# Substitutions in a nanobody modelled against arsenate reductase

The starting design is a 124-residue nanobody that sits with all three CDRs against the helices and an exposed strand of its target, an arsenate reductase from Gammaproteobacteria.

Target: MMSIIKIYGIRNCDTVKKALKYLINKNIPHQYIDLRTDSISENEFKTMLDVIGLEILINKRSTTFRSLTEYEKKNINYELVLKFPTLIKRPVLVQDKRIMVGFNEKEYANFLVN

Starting design: QVQLVESGGGLVQAGGSLRLSCAASRYTSNIKQVAWFRRAPGKEREFVAAIRWRRGTTYYADSVKGRFTISRDHAKNTVSLQMNSLRPEDTAVYYCAITAIYTLEFPAGDFSYWGQGTRVTVSA

Predicted complex (target, then binder):
């Protein structure tokens, strides 16, 4: 009944590696989506915005965000995220309209309980 | 482990008001959403209201919109539920709960820590 778990990230990020290792070790069926090499769909991006919003989704600490113009900072859209995937916090764990950002073992365990 | 304590329940006549409070025993940076659920006798827990801890965005079940207001106080580490225009069908044990999961549907199974509940009885 429930959709496959999707995890979005960048392979070389330590927190993403920890999250992927957790899912693999727990034998959790999942689809990994690499923000640099795969394309996040516009529908996936809109779902993230609907549930958590730009303020939660965007990594404002990133050098990428800090290098944006003031206009770009106020007008982050799908095209900008495709151009600069490091704007998105990682990992993002998604199942339907349930979303977690970052990695914590206890919280992942709770997310994965039916 | 986080411990949640509800207070403010009691007996009230229909049309009356009560204010529930939920206090956390320790701070945690992992709280994303705080919600109130209720369980009437013989029924399943149902969602009442939720608030995003940091931004204060609020969500309400249709049955309570316009009558109930959820709020939070970062300084006191509390969440409150102001219940106005109470009806007999609002009679239930009210629970506060917290989650690190962002959701718009608030299924009880997504909430990891629960209080023991506070009883609200609304007489005709």
């Amino acid at each position: 009944m429930m959709s496959i778990i999707k995890i979005y990230g960048i392979r070389n990020c330590d927190t993403v590696k920890k999250a992927l290792k957790y899912l693999i070790n727990k034998n959790i069926p999942h689809q990994y989506i690499d923000l640099r090499t795969d394309s996040i769909s516009e529908n996936e991006f809109k779902t993230m915005l609907d549930v958590i919003g730009l303020e939660i989704l965007i990594n404002k600490r990133s050098t990428t965000f800090r290098s944006l113009t003031e206009y770009e900072k106020k007008n982050i859209n799908y095209e900008l995220v495709l151009k600069f995937p490091t704007l998105i916090k990682r990992p993002v764990l998604v199942q339907d309209k349930r979303i977690m950002v970052g990695f914590n073992e206890k919280e992942y365990a709770n997310f994965l309980v039916n | 482990q986080v411990q949640l304590v509800e207070s403010g329940g009691g007996l009230v006549q229909a049309g009356g008001s009560l204010r529930l409070s939920c206090a956390a025993s320790r701070y945690t940076s992992n709280i994303k959403q705080v919600a109130w659920f209720r369980r009437a006798p013989g029924k399943e827990r149902e969602f009442v209201a939720a608030i995003r801890w940091r931004r204060g965005t609020t969500y309400y079940a249709d049955s309570v919109k316009g009558r109930f207001t959820i709020s939070r106080d970062h300084a006191k580490n509390t969440v409150s539920l102001q219940m106005n225009s109470l009806r007999p069908e609002d009679t239930a044990v009210y629970y506060c709960a917290i989650t690190a999961i962002y959701t718009l549907e608030f299924p009880a199974g997504d909430f990891s820590y629960w209080g023991q509940g506070t009883r609200v009885t609304v007489s005709a």

Every structure and binding effect described here is computed, not measured. Numbering runs sequentially along each chain rather than following an antibody scheme.

In CDR3, I101, Y102 and L104 lie on a largely hydrophobic stretch of the target, and D110 forms a salt bridge with target R98. CDR2 reaches target V51 and E55 through R52 and R55, while N30 of CDR1 meets target E107.

## Round 1: I101Q

Binder I101 nestles against target R98, M100 and F111. Changing it to glutamine is predicted to be severely damaging, and the variant has no reliable placement on the target. A polar amide is probably a poor match for the methionine and phenylalanine there.

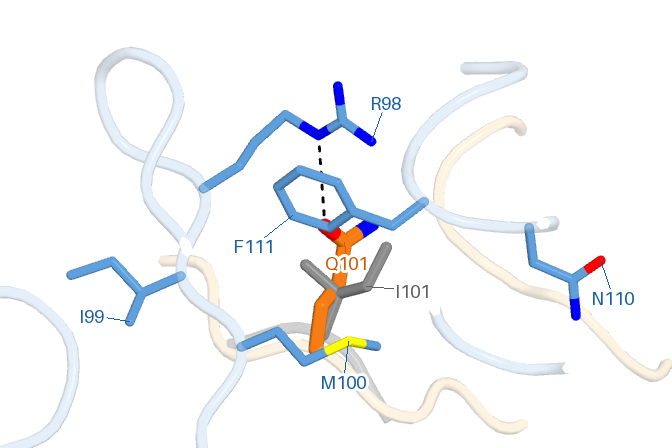
I101Q beside target R98, I99, M100, N110 and F111, with the old side chain gray, the new one orange and target residues blue. Throughout, dashed lines are the polar contacts of just the one model drawn; the description keeps to bonds found in a majority of the models.

## Round 2: R55T

Binder R55 lies against target E55 and forms a salt bridge with it. With threonine here, the modelled interface improves, and this becomes the running best. T55 touches both E55 and I56 of the target, while binder R54 now approaches the like-charged target K89. A short, branched side chain may fit this helix well enough to outweigh the lost ion pair.

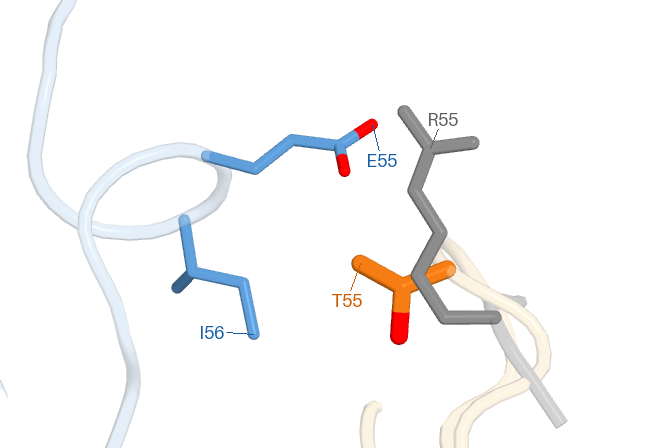
R55T with target E55 and I56.

## Round 3: R52K

In the running best, R52 hydrogen-bonds to the backbone of target V51 and I52. Lysine is predicted to be tolerated, with no real gain, so arginine stays. K52 keeps the bond to V51 and rests against I52 and I56, apparently an even trade of hydrogen bonding for packing.

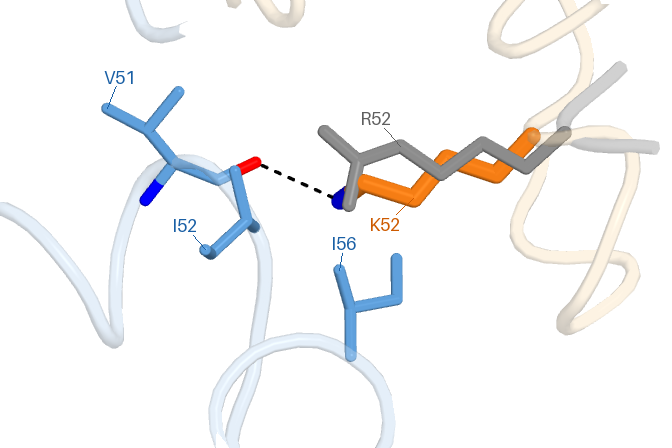
R52K with target V51, I52 and I56.

## Round 4: R52F/A100L/Y102V

Binder R52 bonds to the target backbone, and A100 touches target E107. Binder Y102 lies against target I52, I56 and I99, sharing a main-chain hydrogen bond with the last. The triple substitution ranks far lower and yields no dependable pose. Valine may be too small to fill the tyrosine's place, but crowding from either of the other substitutions could also contribute.

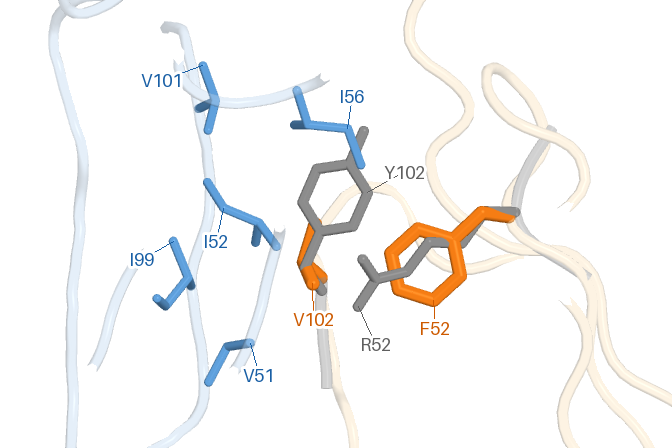
Y102V and R52F, with the variant laid onto the earlier design's pose, near target V51, I52, I56, I99 and V101.

## Round 5: N30S/I31M

In CDR1, N30 leans on target E107, whereas I31 has no consistent partner. Replacing both is expected to enhance affinity, and the pair is carried forward. S30 makes a backbone-mediated hydrogen bond with target E107, and M31 stays off the interface. The bond may explain the gain, though methionine could also be helping to shape the loop.

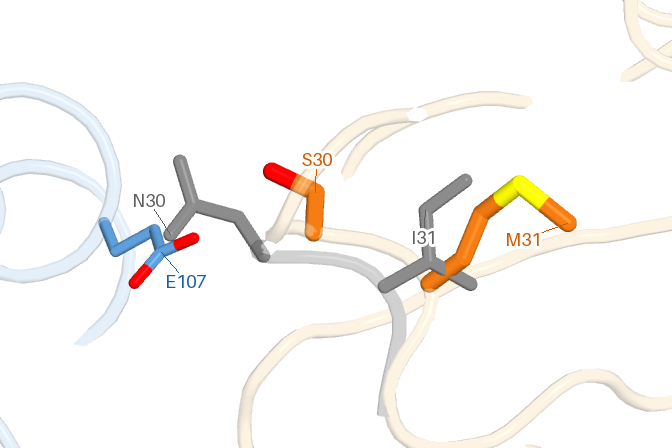
N30S and I31M near target E107, with the old binder laid onto the new pose.

## Round 6: R52Q/T103S/P107R

Binder R52 bonds to the backbone of target V51 and I52, T103 grazes target V51 and K97, and P107 makes no lasting contact. The combination is predicted to be advantageous and becomes the running best.

Q52 only brushes target V51, I52 and I56, S103 remains peripheral, and R107 sits near target R98, another positive charge. Meanwhile, binder R54 gains a salt bridge with target E55. That indirect change is a plausible source of the benefit, but no single substitution can be credited.

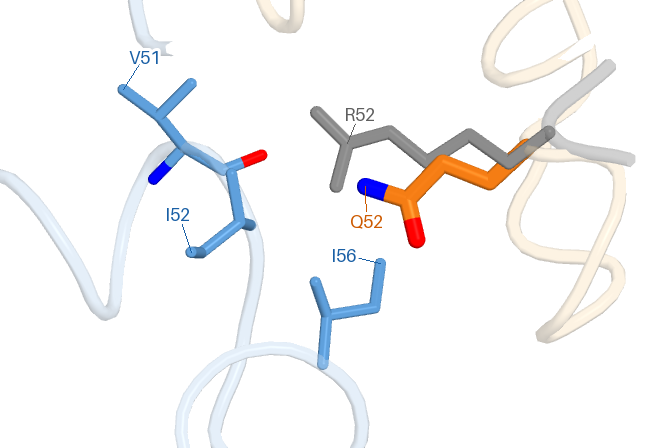
R52Q with target V51, I52 and I56.

## Round 7: Y59N/S103D/R107L

Binder Y59 skims target V51, S103 lightly touches target V51, K97 and R98, and R107 neighbours that same R98. After the three substitutions the modelled interface deteriorates sharply. N59 and L107 have no stable contacts, and D103 makes only the faint ones that serine did. Aspartate gains no salt bridge from the basic residues nearby, but the contacts do not explain so large a loss.

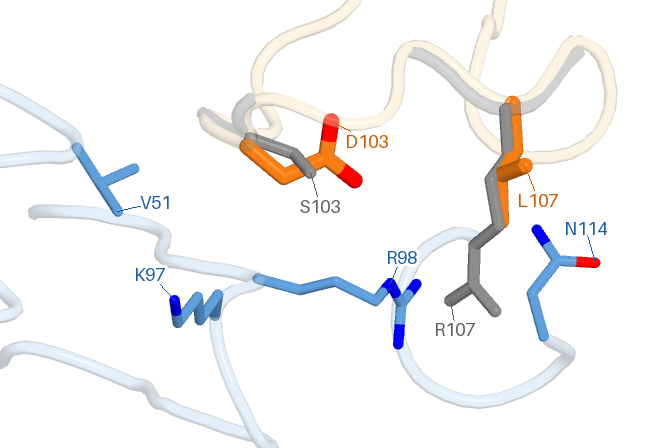
S103D and R107L with target V51, K97, R98 and N114.

## Round 8: T57N/R107L

Binder T57 has no steady partner, and R107 lies close to target R98. Changing the two is expected to reduce affinity. Neither new residue engages the target, although binder Q52 settles against target I56. Removing an apparent charge repulsion therefore need not pay: an exposed leucine may be unfavorable, or T57 may support the shape of CDR2.

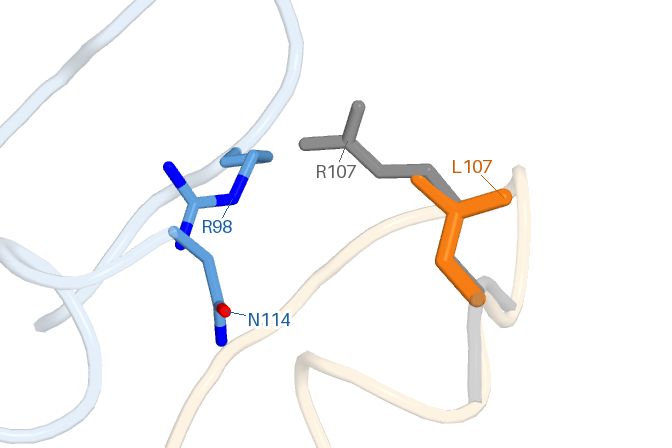
R107L with target R98 and N114.

## Round 9: G109Q

Binder G109 makes a backbone hydrogen bond with target N114. Glutamine leaves the ranking essentially unchanged and is not adopted. The bond persists, presumably because it needs no particular side chain.

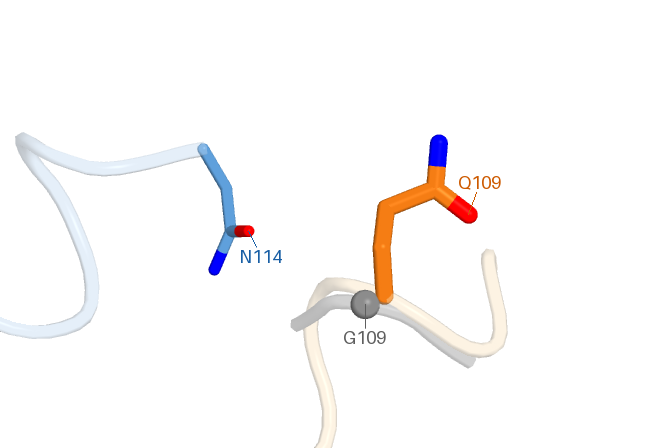
G109Q with target N114.

## Round 10: A108V

Binder A108 lies in CDR3 without a regular target contact. Valine is expected neither to help nor to hurt, so alanine remains. The larger side chain also finds no partner, leaving its extra hydrophobic surface with nothing on the target to cover.

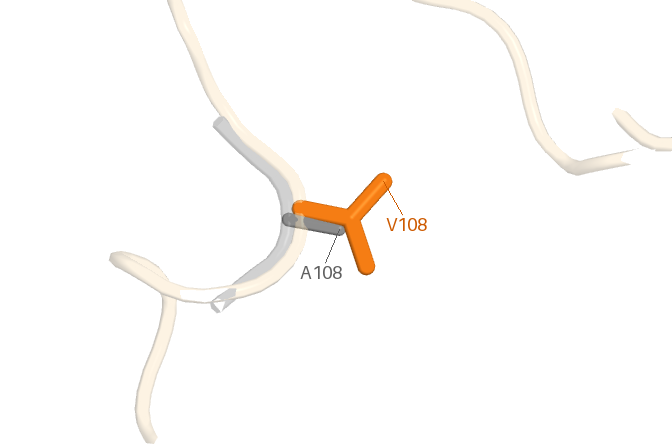
A108V, with no target residue close enough to be drawn.

## Round 11: A108E

The same non-contacting alanine now becomes glutamate. Predicted affinity stays about level, and the running best stands. E108 does not engage the target either, which suggests a position indifferent to both modest bulk and negative charge.

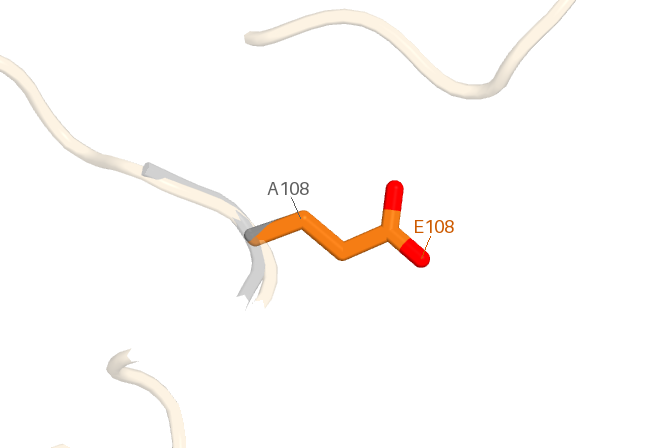
A108E, with no target residue near enough to show.

## Round 12: T55S/Y59N/Y113N

Binder T55 rests on target E55 and I56, while Y59 and Y113 graze target V51 and K106, respectively. The variant ranks alongside the running best and is not kept. S55 retains only the E55 contact, and both asparagines are disengaged. Binder R54 loses its salt bridge to target E55 as binder K32 gains one to target E107, so gains and losses may cancel.

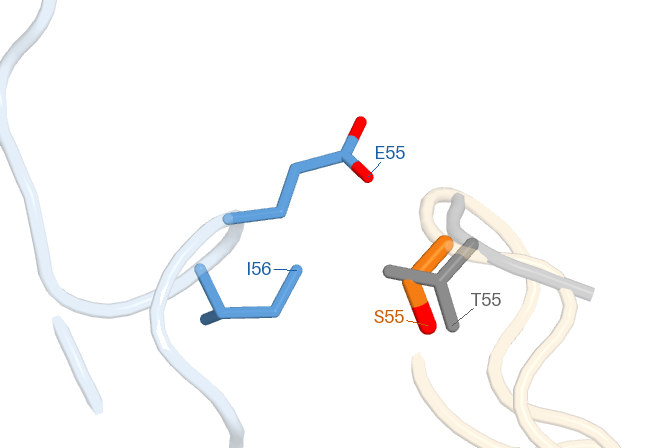
T55S with target E55 and I56.

## Round 13: Q52Y/L104Y/R107Q

Binder Q52 brushes target V51, I52 and I56, L104 sits on target V51, and R107 is near target R98. Together, the substitutions are expected to hurt badly.

Y52 bonds to the backbone of target V51 and touches I56. Y104 hydrogen-bonds to target D50 and K97 while lying against D50 and V51, and Q107 has no partner. However, binder Y102 loses its packing against target I99. The added rings may displace CDR3, gaining peripheral bonds at the cost of a central contact.

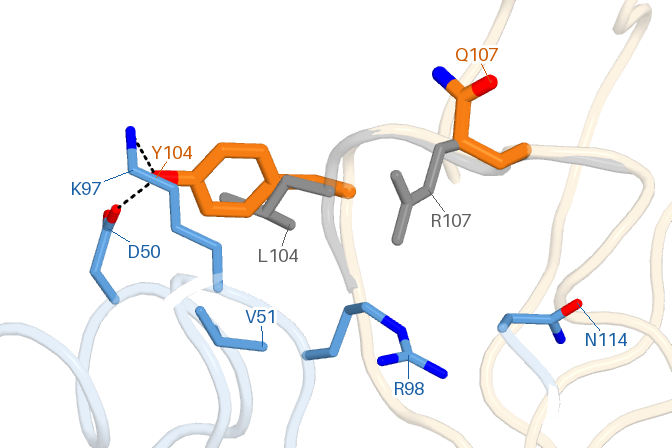
L104Y and R107Q with target D50, V51, K97, R98 and N114.

## Round 14: Y102S/S103W

Binder Y102 covers target I52, I56 and I99, and S103 skims target V51, K97 and R98. This pair is predicted to be highly damaging, and no trustworthy pose emerges. Serine probably leaves the isoleucines uncovered, and a large ring one position along seems unable to compensate or may itself clash.

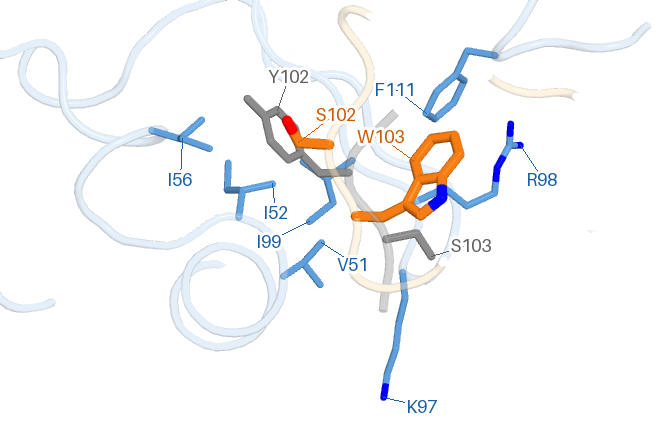
Y102S and S103W with target V51, I52, I56, K97, R98, I99 and F111.

## Round 15: Y59L/D110F/S112N

Binder D110 forms a salt bridge with target R98, S112 hydrogen-bonds to target N110, and Y59 just reaches target V51. Replacing all three is expected to reduce affinity greatly.

F110 still lies against target R98 and makes a backbone hydrogen bond with target N110, but the ion pair is gone. N112 touches N110 without bonding, L59 is out of contact, and binder L104 picks up target D50. The lost polar pairings are the likeliest cause, although their effects cannot be separated.

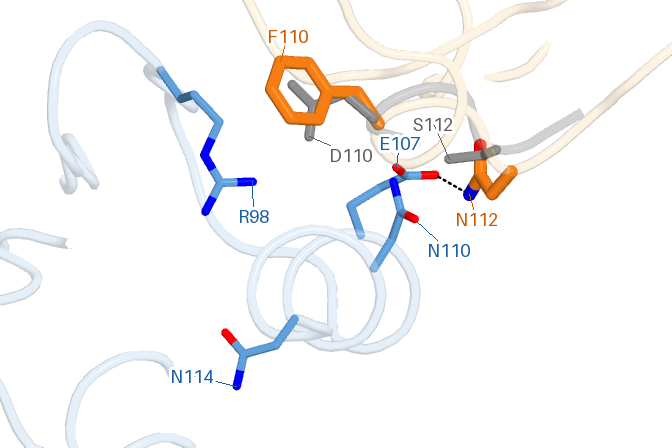
D110F and S112N with target R98, E107, N110 and N114.

## Round 16: Q52K/E105I

Binder Q52 is in light contact with target V51, I52 and I56, and E105 has no stable partner. The variant ranks lower. K52 bonds to the target V51 backbone and meets I52 and I56, as in round 3, while I105 stays clear of the target. Since lysine earlier matched arginine, glutamine may suit this spot better than either, or the cost may come from losing E105.

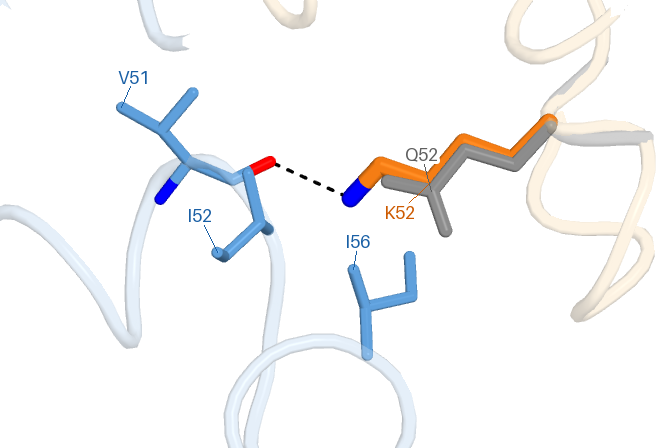
Q52K with target V51, I52 and I56.

## Round 17: S29G/G109V

Binder S29 grazes target N104, and G109 has its backbone bond with target N114. The pair is predicted to be tolerated, without enough change to replace the running best. G29 now skims target E107, and V109 keeps the bond, again suggesting that the main chain does the work at that position.

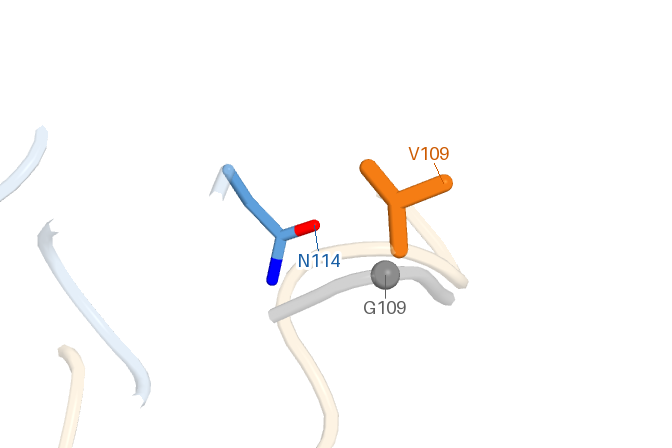
G109V with target N114.

## Round 18: Y102R/S103T

Binder Y102 lies across target I52, I56 and I99, with S103 loosely beside target V51, K97 and R98. With arginine and threonine in their places, the modelled interface deteriorates markedly.

R102 keeps the main-chain bond to target I99 and the contacts with I52 and I56, but loses the packing against I99. T103 bonds to the backbone of target K97, and binder T55 comes away from target E55. A flexible, charged chain is probably a poor stand-in for a ring among isoleucines.

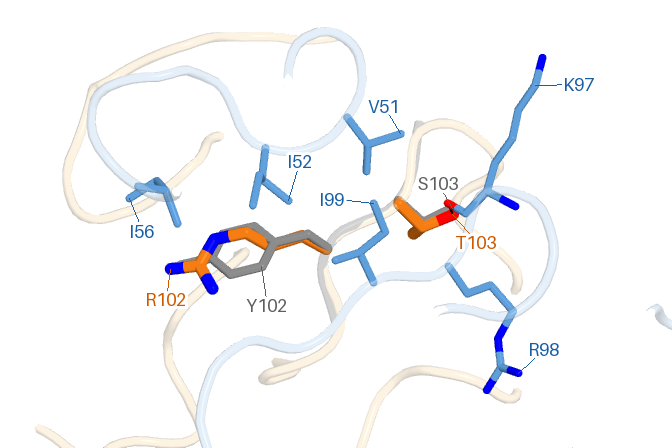
Y102R and S103T with target V51, I52, I56, K97, R98 and I99.

## The final design: N30S/I31M/R52Q/R55T/T103S/P107R

The best design overall is the one from round 6, which also carries the substitutions of rounds 2 and 5. It ranks far higher than the start, and its interface is predicted with confidence.

Final design: QVQLVESGGGLVQAGGSLRLSCAASRYTSSMKQVAWFRRAPGKEREFVAAIQWRTGTTYYADSVKGRFTISRDHAKNTVSLQMNSLRPEDTAVYYCAITAIYSLEFRAGDFSYWGQGTRVTVSA

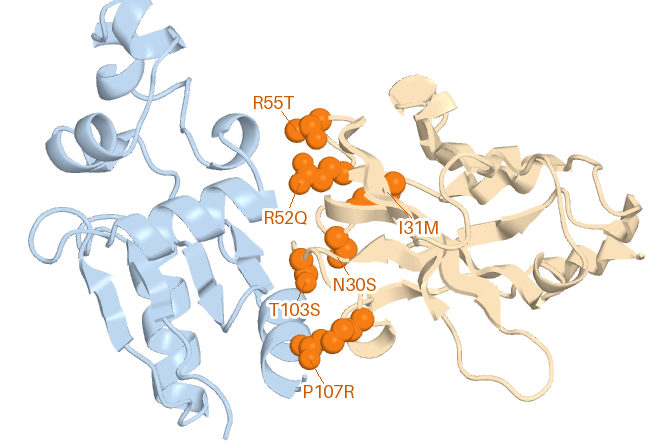
The whole final complex, with the target pale blue, the binder pale orange and the side chains that differ from the start as orange spheres.

## What this target wants from a binder

The predictions favor a hydrophobic centre in CDR3, with I101 against target R98, M100 and F111, Y102 across target I52, I56 and I99, and L104 on target V51. The case for I101 rests on a single substitution. Y102 and L104 change only in company, but every variant that replaces either ranks far lower.

Around that centre, the favored design has polar partners: binder D110 and R54 form salt bridges with target R98 and E55, and binder S30 and S112 hydrogen-bond to target E107 and N110. At binder position 55, compact threonine is predicted to do better than arginine. Q52, S103 and R107 are supported as a group, and every variant that then replaces R107 ranks lower despite its like-charged neighbour, though always with other substitutions present. Binder positions 108 and 109 accept the replacements tried without predicted gain.

The models argue against a polar side chain at binder position 101, against losing the ring at 102, and against combinations that remove the acid at 110 or add rings at 52 and 104. Extra hydrogen bonds at the rim do not appear to make up for disturbed packing at the centre.